The target is an SH3 domain-containing protein from Ideonella sp.

Target sequence: MRKPLTASVLFWVIATLQPAHAAEPDTLTAYEAQLRAGPSADYPAVSLVPAGAKIAVQGCLGDFTWCDIVAEAGRGWLEADNITRSRDGAVVTVRRFGASMGIGTVEFDLLSYWEQHYSDQPWYEERARWARLPWVNRQHWPQFPGQPPIHPQPPPPPPPPKQPAQPLMPKPPRP

Starting minibinder sequence: GLTEAQSKELIRLILLILQGKATQEQRRQQASYANRLSEEELARFVRQARRELRRQRRRSRRSGGSRSRRRR

The two are predicted to dock like this:
Amino acid sequence: MRKPLTASVLFWVIATLQPAHAAEPDTLTAYEAQLRAGPSADYPAVSLVPAGAKIAVQGCLGDFTWCDIVAEAGRGWLEADNITRSRDGAVVTVRRFGASMGIGTVEFDLLSYWEQHYSDQPWYEERARWARLPWVNRQHWPQFPGQPPIHPQPPPPPPPPKQPAQPLMPKPPRP
Amino acid sequence: GLTEAQSKELIRLILLILQGKATQEQRRQQASYANRLSEEELARFVRQARRELRRQRRRSRRSGGSRSRRRR
């Protein structure tokens, strides 16, 4: 009894027929790092990504400090210094060269990002608390190709008014 | 900017990358230097490394013919 190898081979061949034009260079991590649930090391760790891992960049913050990426280990954020591509025979980072690579910018919104990617994580139930943390809503400036910065990095946004002064009571009169 | 020693090391690292001989640590070190450069500065180093690669390839072919061309 012979197996119908022809049908299996044809299916296998069709499944392995990839587009012949994979022109884009691989995007690789430079060092081992935790994938973060947002653009800071203070967000929950999602999974460990090894050095040299292939990743796909979805977009970066406007200051190109952190990028949203897809790895085999999962979806999350890495420092842009950890994200590299080959360019004309040199290895460059997205932190320095991301705008000239045509990598788009994104803003991070915790509630929508976690709902899309992390609804099954134990810390998802705390998303409203996380979204109110002062550092979660940091402002990031876009960087356009060919435009020099107008001044050195903008100062960090002021802290949220976690202590907006209640109107002070008048000082009691002194005797 | 880079010191003269760092510039020589960068050219050496790019050359290893072009030859497909760079380790992961060497790729990381090269990226660290490139991070401190403009695109134009990095492009100059890459062009210099490509010229060096072409010189090495000519010398490798000549080295086979050079040994036979040594005057004795």
């Amino acid at each position: 009894m012979r197996k119908p190898l022809t049908a299996s081979v044809l299916f296998w061949v069709i499944a392995t027929l990839q587009p012949a034009h994979a022109a884009e260079p691989d995007t690789l991590t430079a060092y081992e790092a935790q994938l973060r649930a947002g653009p800071s090391a203070d967000y929950p760790a999602v999974s460990l990504v090894p050095a040299g891992a292939k990743i796909a960049v979805q977009g970066c913050l406007g200051d190109f400090t952190w990028c949203d990426i897809v790895a085999e280990a999962g979806r999350g954020w890495l420092e842009a210094d950890n994200i590299t591509r080959s360019r004309d025979g040199a290895v460059v980072t997205v932190r320095r060269f991301g705008a000239s690579m045509g990598i788009g910018t994104v803003e991070f919104d915790l509630l929508s990002y976690w709902e899309q990617h992390y609804s099954d994580q134990p810390w998802y139930e705390e998303r409203a608390r996380w979204a109110r943390l002062p550092w979660v809503n940091r402002q990031h400036w876009p960087q356009f190709p060919g435009q020099p910065p107008i001044h050195p990095q903008p100062p960090p946004p002021p802290p949220p008014p976690k202590q907006p002064a209640q109107p002070l009571m008048p000082k009691p009169p002194r005797p | 900017g880079l010191t003269e020693a760092q510039s020589k090391e960068l050219i050496r690292l790019i050359l290893l990358i072009l030859q497909g001989k760079a380790t992961q640590e060497q790729r990381r070190q090269q990226a660290s230097y490139a991070n401190r450069l403009s695109e134009e500065e990095l492009a100059r180093f890459v062009r210099q490394a490509r010229r060096e690669l072409r010189r090495q390839r000519r010398r490798s072919r000549r080295s086979g013919g050079s040994r036979s061309r040594r005057r004795r």

Every structure and binding outcome here is a prediction, with no experimental measurement behind it.

## Step 1: Q24E and R27S

Q: Do Q24E and R27S make the binder stick better to the target in the prediction?

A: No, predicted binding is worse. In the baseline, the binder's second helix uses Gln24 to hydrogen-bond with the backbone of target Thr29, and Arg27 to rest against target Val91. The variant cannot be placed confidently. Serine may be too short to reach Val91, or glutamate's charge may be unwelcome. The starting design remains the baseline.

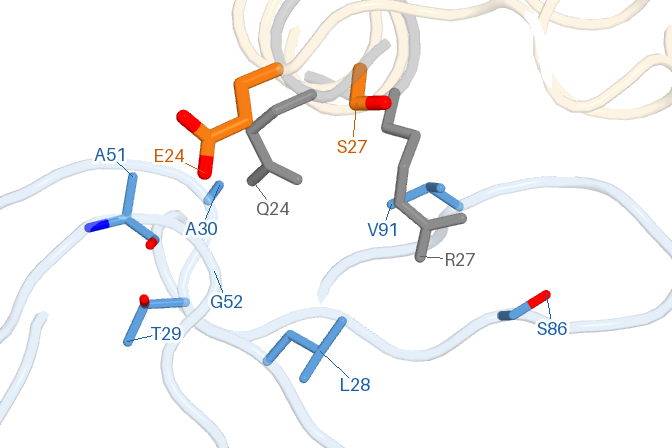
Q24E and R27S near target Thr29 and Val91, with old side chains gray, new ones orange and target residues blue. Dashes in these pictures mark polar contacts in a single prediction; only those that persist from model to model count as bonds in the text.

## Step 2: Q30F and R50N

Q: Do Q30F and R50N disrupt the modelled association with the target?

A: Yes, predicted association is badly disrupted. Binder Gln30, in the second helix, lies against target Ala90 and Val91 and hydrogen-bonds to the Val91 backbone. Binder Arg50, in the third helix, bonds to the backbone of target Asp88. No reliable pose emerges for the variant. Phenylalanine's ring cannot supply glutamine's bond, and asparagine probably lacks arginine's reach. Both replacements are dropped.

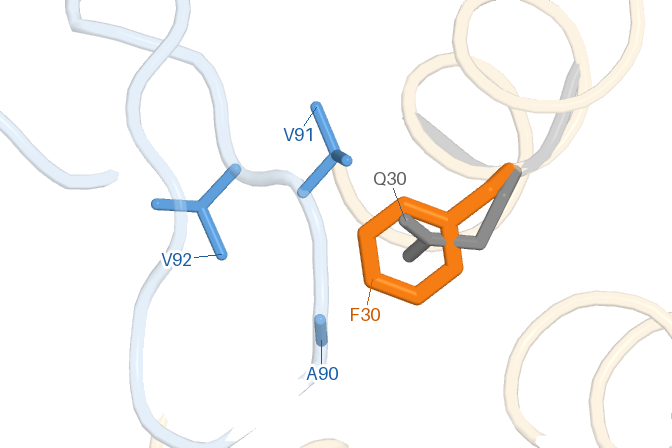
Q30F, laid onto the baseline pose, beside target Ala90, Val91 and Val92.

## Step 3: V46I and R70A

Q: Are V46I and R70A expected to increase affinity?

A: No, little change is expected. Val46, in the binder's third helix, only grazes target Asp88 and Ala90, while the larger isoleucine settles against both. Binder Ile14 also gains contact with Ala90, but binder Leu42 loses it, so the packing may simply be redistributed. Position 70, in the binder's tail, makes no lasting contact in either form. The baseline stays.

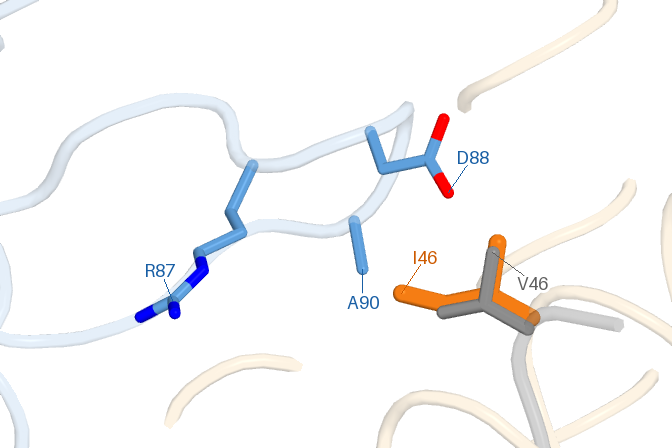
V46I beside target Arg87, Asp88 and Ala90.

## Step 4: R28L and A31Y

Q: Is the variant with R28L and A31Y worth pursuing for predicted binding?

A: No, it is predicted to bind far worse. Both positions lie in the binder's second helix, where Arg28 brushes target Ala30 and Tyr31, and Ala31 sits against target Val91. The variant's placement is uncertain. A spot that suits alanine may have no room for tyrosine, though R28L could also contribute. Neither is kept.

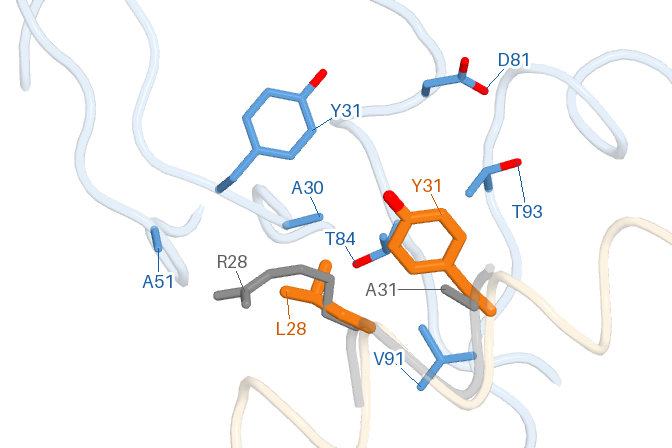
A31Y and R28L near target Ala30, Tyr31, Val91 and Thr93.

## Step 5: R28M and R50E

Q: Does predicted binding survive R28M and R50E intact?

A: No, it is predicted to weaken. The baseline has binder Arg28 lightly touching target Ala30 and Tyr31, and binder Arg50 bonded to the Asp88 backbone. The variant has no dependable pose. Glutamate would put a negative charge near that acidic target residue, a plausible cost, but methionine's share cannot be separated. The baseline is unchanged.

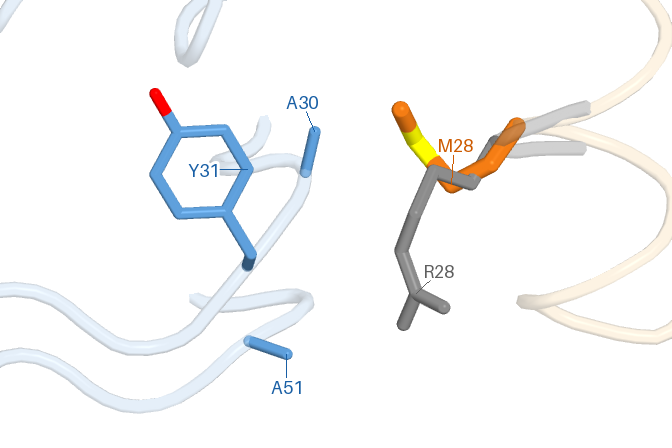
R28M beside target Ala30, Tyr31 and Ala51.

## Step 6: L18H and A31E

Q: Is the variant with L18H and A31E predicted to be affinity-enhancing, affinity-reducing or neutral?

A: Strongly affinity-reducing, by prediction. Leu18, in the binder's first helix, covers target Gly89, and binder Ala31 meets target Val91. Both replacements bring polar groups to these nonpolar contacts, and the variant finds no convincing position. As with tyrosine, the side chain at 31 may also be too large. Both are discarded.

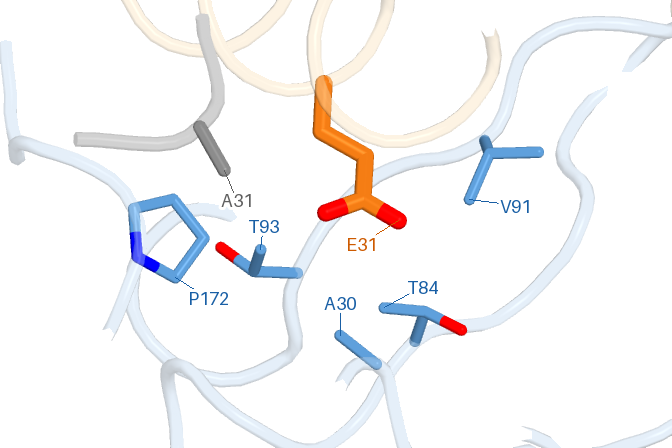
A31E near target Thr84, Val91 and Thr93.

## Step 7: Q24L and R67P

Q: Do Q24L and R67P make the binder stick better in the model?

A: Yes, predicted binding improves greatly. Binder Gln24 gives up its hydrogen bond to the backbone of target Thr29, and the new leucine packs against Ala51 and Gly52 in a target loop. These small residues offer a surface that a nonpolar side chain can cover. Binder position 67, in the tail, has no stable contact before or after, so Leu24 is the likelier cause, although it is not tested alone. Both replacements enter the baseline.

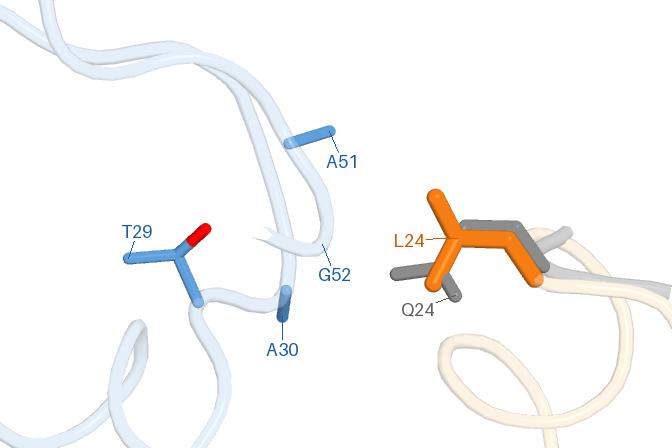
Q24L beside target Thr29, Ala51 and Gly52.

## Step 8: N35D and V46I

Q: Do N35D and V46I disrupt the modelled association?

A: No, association is predicted to be promoted. Asn35, in the binder's second helix, hydrogen-bonds to target Thr93 and lies against Thr93 and Arg96. Aspartate preserves these contacts and adds a bond from its own backbone to Arg96, whose positive charge may also suit it. Binder Ile46 again fits against target Asp88 and Ala90, while Leu42 loses Ala90. V46I brought no clear gain in step 3, which points toward Asp35, but the partner replacement and baseline differ. Both are carried forward.

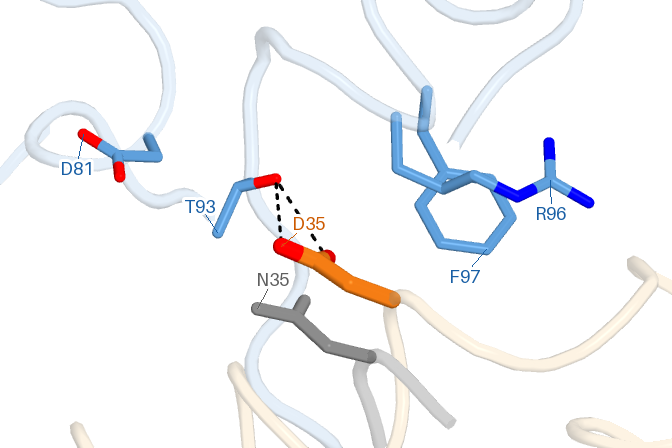
N35D among target Asp81, Thr93, Arg96 and Phe97.

## Step 9: I11V and I17T

Q: Are I11V and I17T expected to increase affinity?

A: Yes, an increase is expected. Both lie in the binder's first helix, where position 11 makes no persistent target contact either way. Ile17 only skims target Gly89 and Val91 in this baseline, whereas Thr17 packs against Gly89. Binder Ile14 gains contact with target Ala90, and binder Arg27 now rests on target Leu28 and hydrogen-bonds to Thr84, while binder Arg28 loses target Tyr31. The smaller side chains may let the helices seat more closely. Both join the baseline.

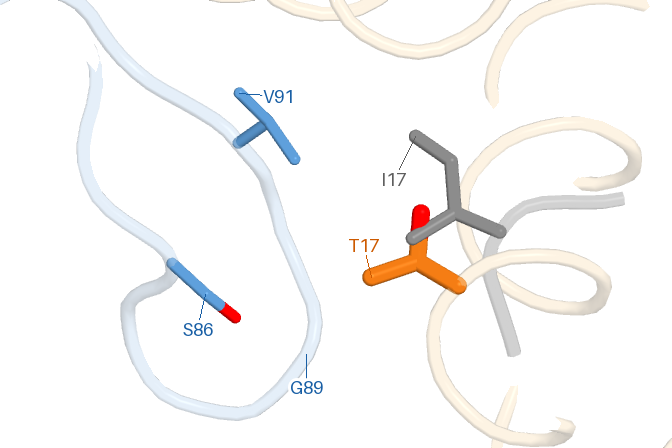
I17T beside target Ser86, Gly89 and Val91.

## Step 10: E25A and F45Y

Q: Is the variant with E25A and F45Y worth pursuing for predicted binding?

A: Not for binding, which is predicted to stay about the same. Neither binder position, 25 in the second helix or 45 in the third, holds a steady contact with the target before or after. Binder Ser32 picks up a contact with Pro175 at the target's end, with no evident benefit. The baseline stays.

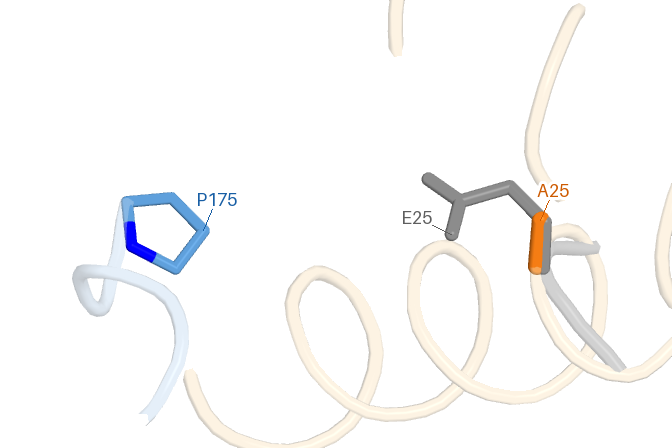
E25A shown with target Pro175.

## Step 11: A31D and A34L

Q: Does predicted binding survive A31D and A34L intact?

A: No, it is predicted to weaken sharply. In the binder's second helix, Ala31 fits against target Val91 and Val92, and Ala34 lightly touches those valines and Phe97. The variant yields no trustworthy pose. Aspartate would press a charge against nonpolar residues, and leucine may push the helix away. Neither is adopted.

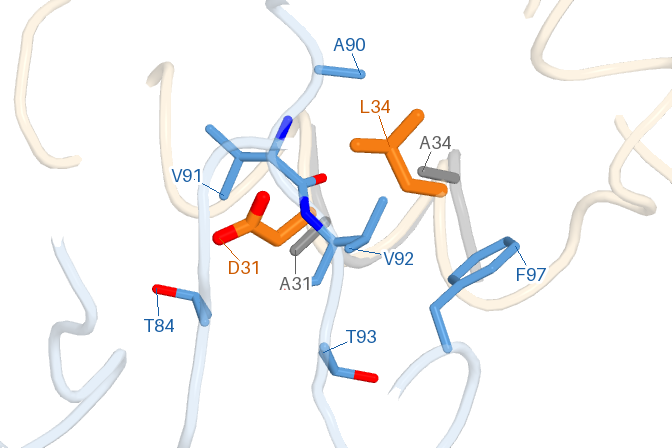
A31D and A34L, laid onto the baseline pose, near target Val91, Val92 and Phe97.

## Step 12: L24A and E39D

Q: Is the variant with L24A and E39D predicted to be affinity-enhancing, affinity-reducing or neutral?

A: The prediction is strongly affinity-reducing. Alanine at binder position 24 loses leucine's packing on target Ala51 and Gly52. In the binder's third helix, Asp39 retains glutamate's salt bridge to target Arg87 and contact with Phe97, but loses the hydrogen bond to Ser100. The bond from binder Arg27 to target Thr84 also disappears. Length seems to matter, though the cost cannot be divided between the two shortened side chains. Both are set aside.

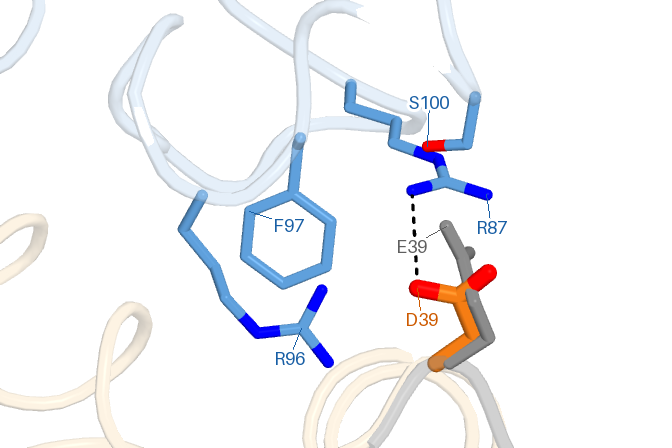
E39D among target Arg87, Arg96, Phe97 and Ser100.

## Step 13: L37F and R50Q

Q: Do L37F and R50Q make the binder stick better in the prediction?

A: No, predicted binding is worse. Binder Leu37, in a loop, hydrogen-bonds to target Arg96 through its own backbone, and phenylalanine preserves that bond. Binder Gln50, however, only grazes target Asp88, without arginine's bond to its backbone. That loss is the more visible explanation, though L37F may contribute. The baseline holds.

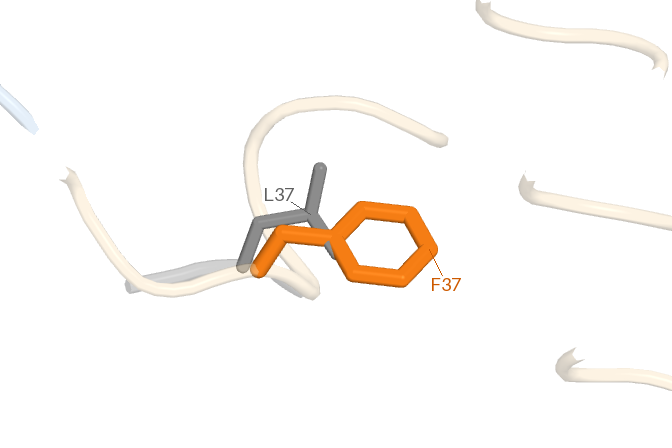
L37F, with no target residue close enough to be drawn.

## Step 14: D35Y and R50D

Q: Do D35Y and R50D disrupt the modelled association?

A: Yes, severe disruption is predicted. In the baseline, binder Asp35 hydrogen-bonds to both the side chain and backbone of target Thr93 and engages Arg96, while binder Arg50 holds the Asp88 backbone. The variant cannot be positioned with confidence. Tyrosine is probably too bulky for the arrangement at Thr93, and aspartate at 50 may repel Asp88. Neither is retained.

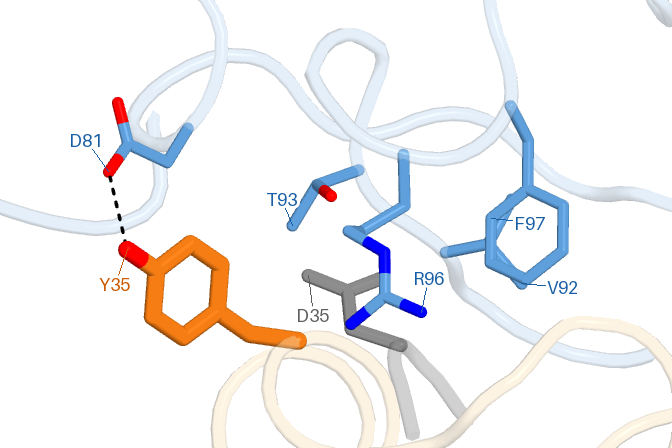
D35Y near target Thr93, Arg96 and Phe97.

## Step 15: T17Y and R27N

Q: Are T17Y and R27N expected to increase affinity?

A: No, a large decrease is expected. Binder Thr17 sits against target Gly89, while binder Arg27 lies along target Leu28 and Val91 and bonds to Thr84. The variant's pose is unresolved. Tyrosine may crowd Gly89, and asparagine, like serine earlier, is probably too short to stand in for arginine. The baseline is kept.

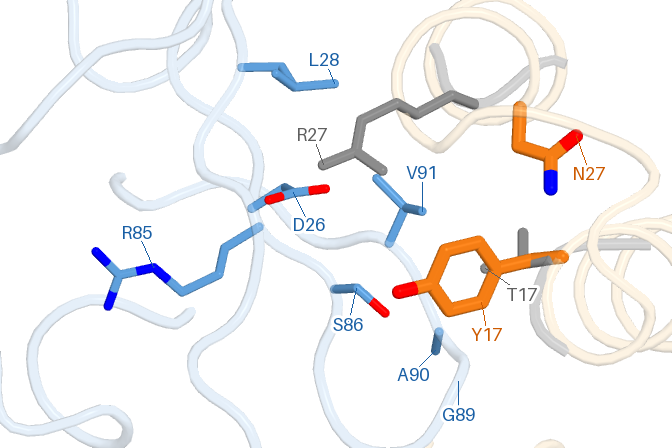
R27N and T17Y, laid onto the baseline pose, near target Leu28, Gly89 and Val91.

## What this target wants

The best design is the baseline from step 9, carrying I11V, I17T, Q24L, N35D, V46I and R67P. It is predicted to bind far better than the start, with a confidently modelled interface.

Final sequence: GLTEAQSKELVRLILLTLQGKATLEQRRQQASYADRLSEEELARFIRQARRELRRQRRRSRRSGGSPSRRRR

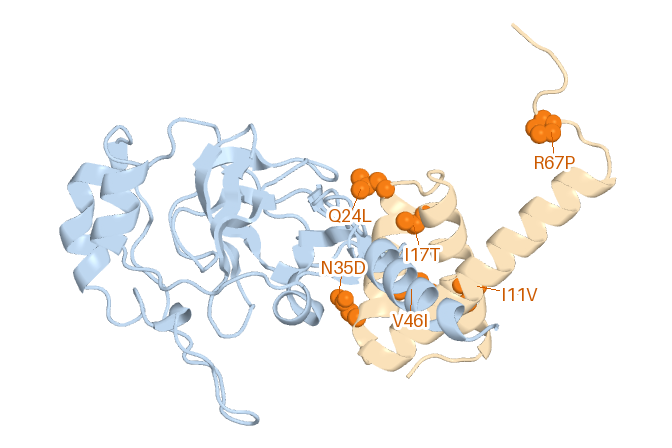
The final complex, with the target pale blue, the binder pale orange and side chains that differ from the start as orange spheres.

The predictions favor close packing over target residues 89 to 92. Binder Thr17 and Leu18 cover Gly89, Ile14 and Ile46 meet Ala90, Gln30 bonds to the Val91 backbone, and a small Ala31 fits against Val91 and Val92. To either side, binder Leu24 supplies nonpolar bulk for target Ala51 and Gly52, and Leu42 for target Phe97.

They also favor polar side chains of matching length and charge: binder Arg27 for target Thr84, Asp35 for Thr93 and Arg96, Glu39 for Arg87 and Ser100, and Arg50 for the Asp88 backbone.

Because replacements come in pairs, each preference is an inference. The predictions argue against bulk or charge at binder position 31, aromatic rings at 17, 30 and 35, shortening Leu24, Arg27 or Glu39, and giving up Arg50.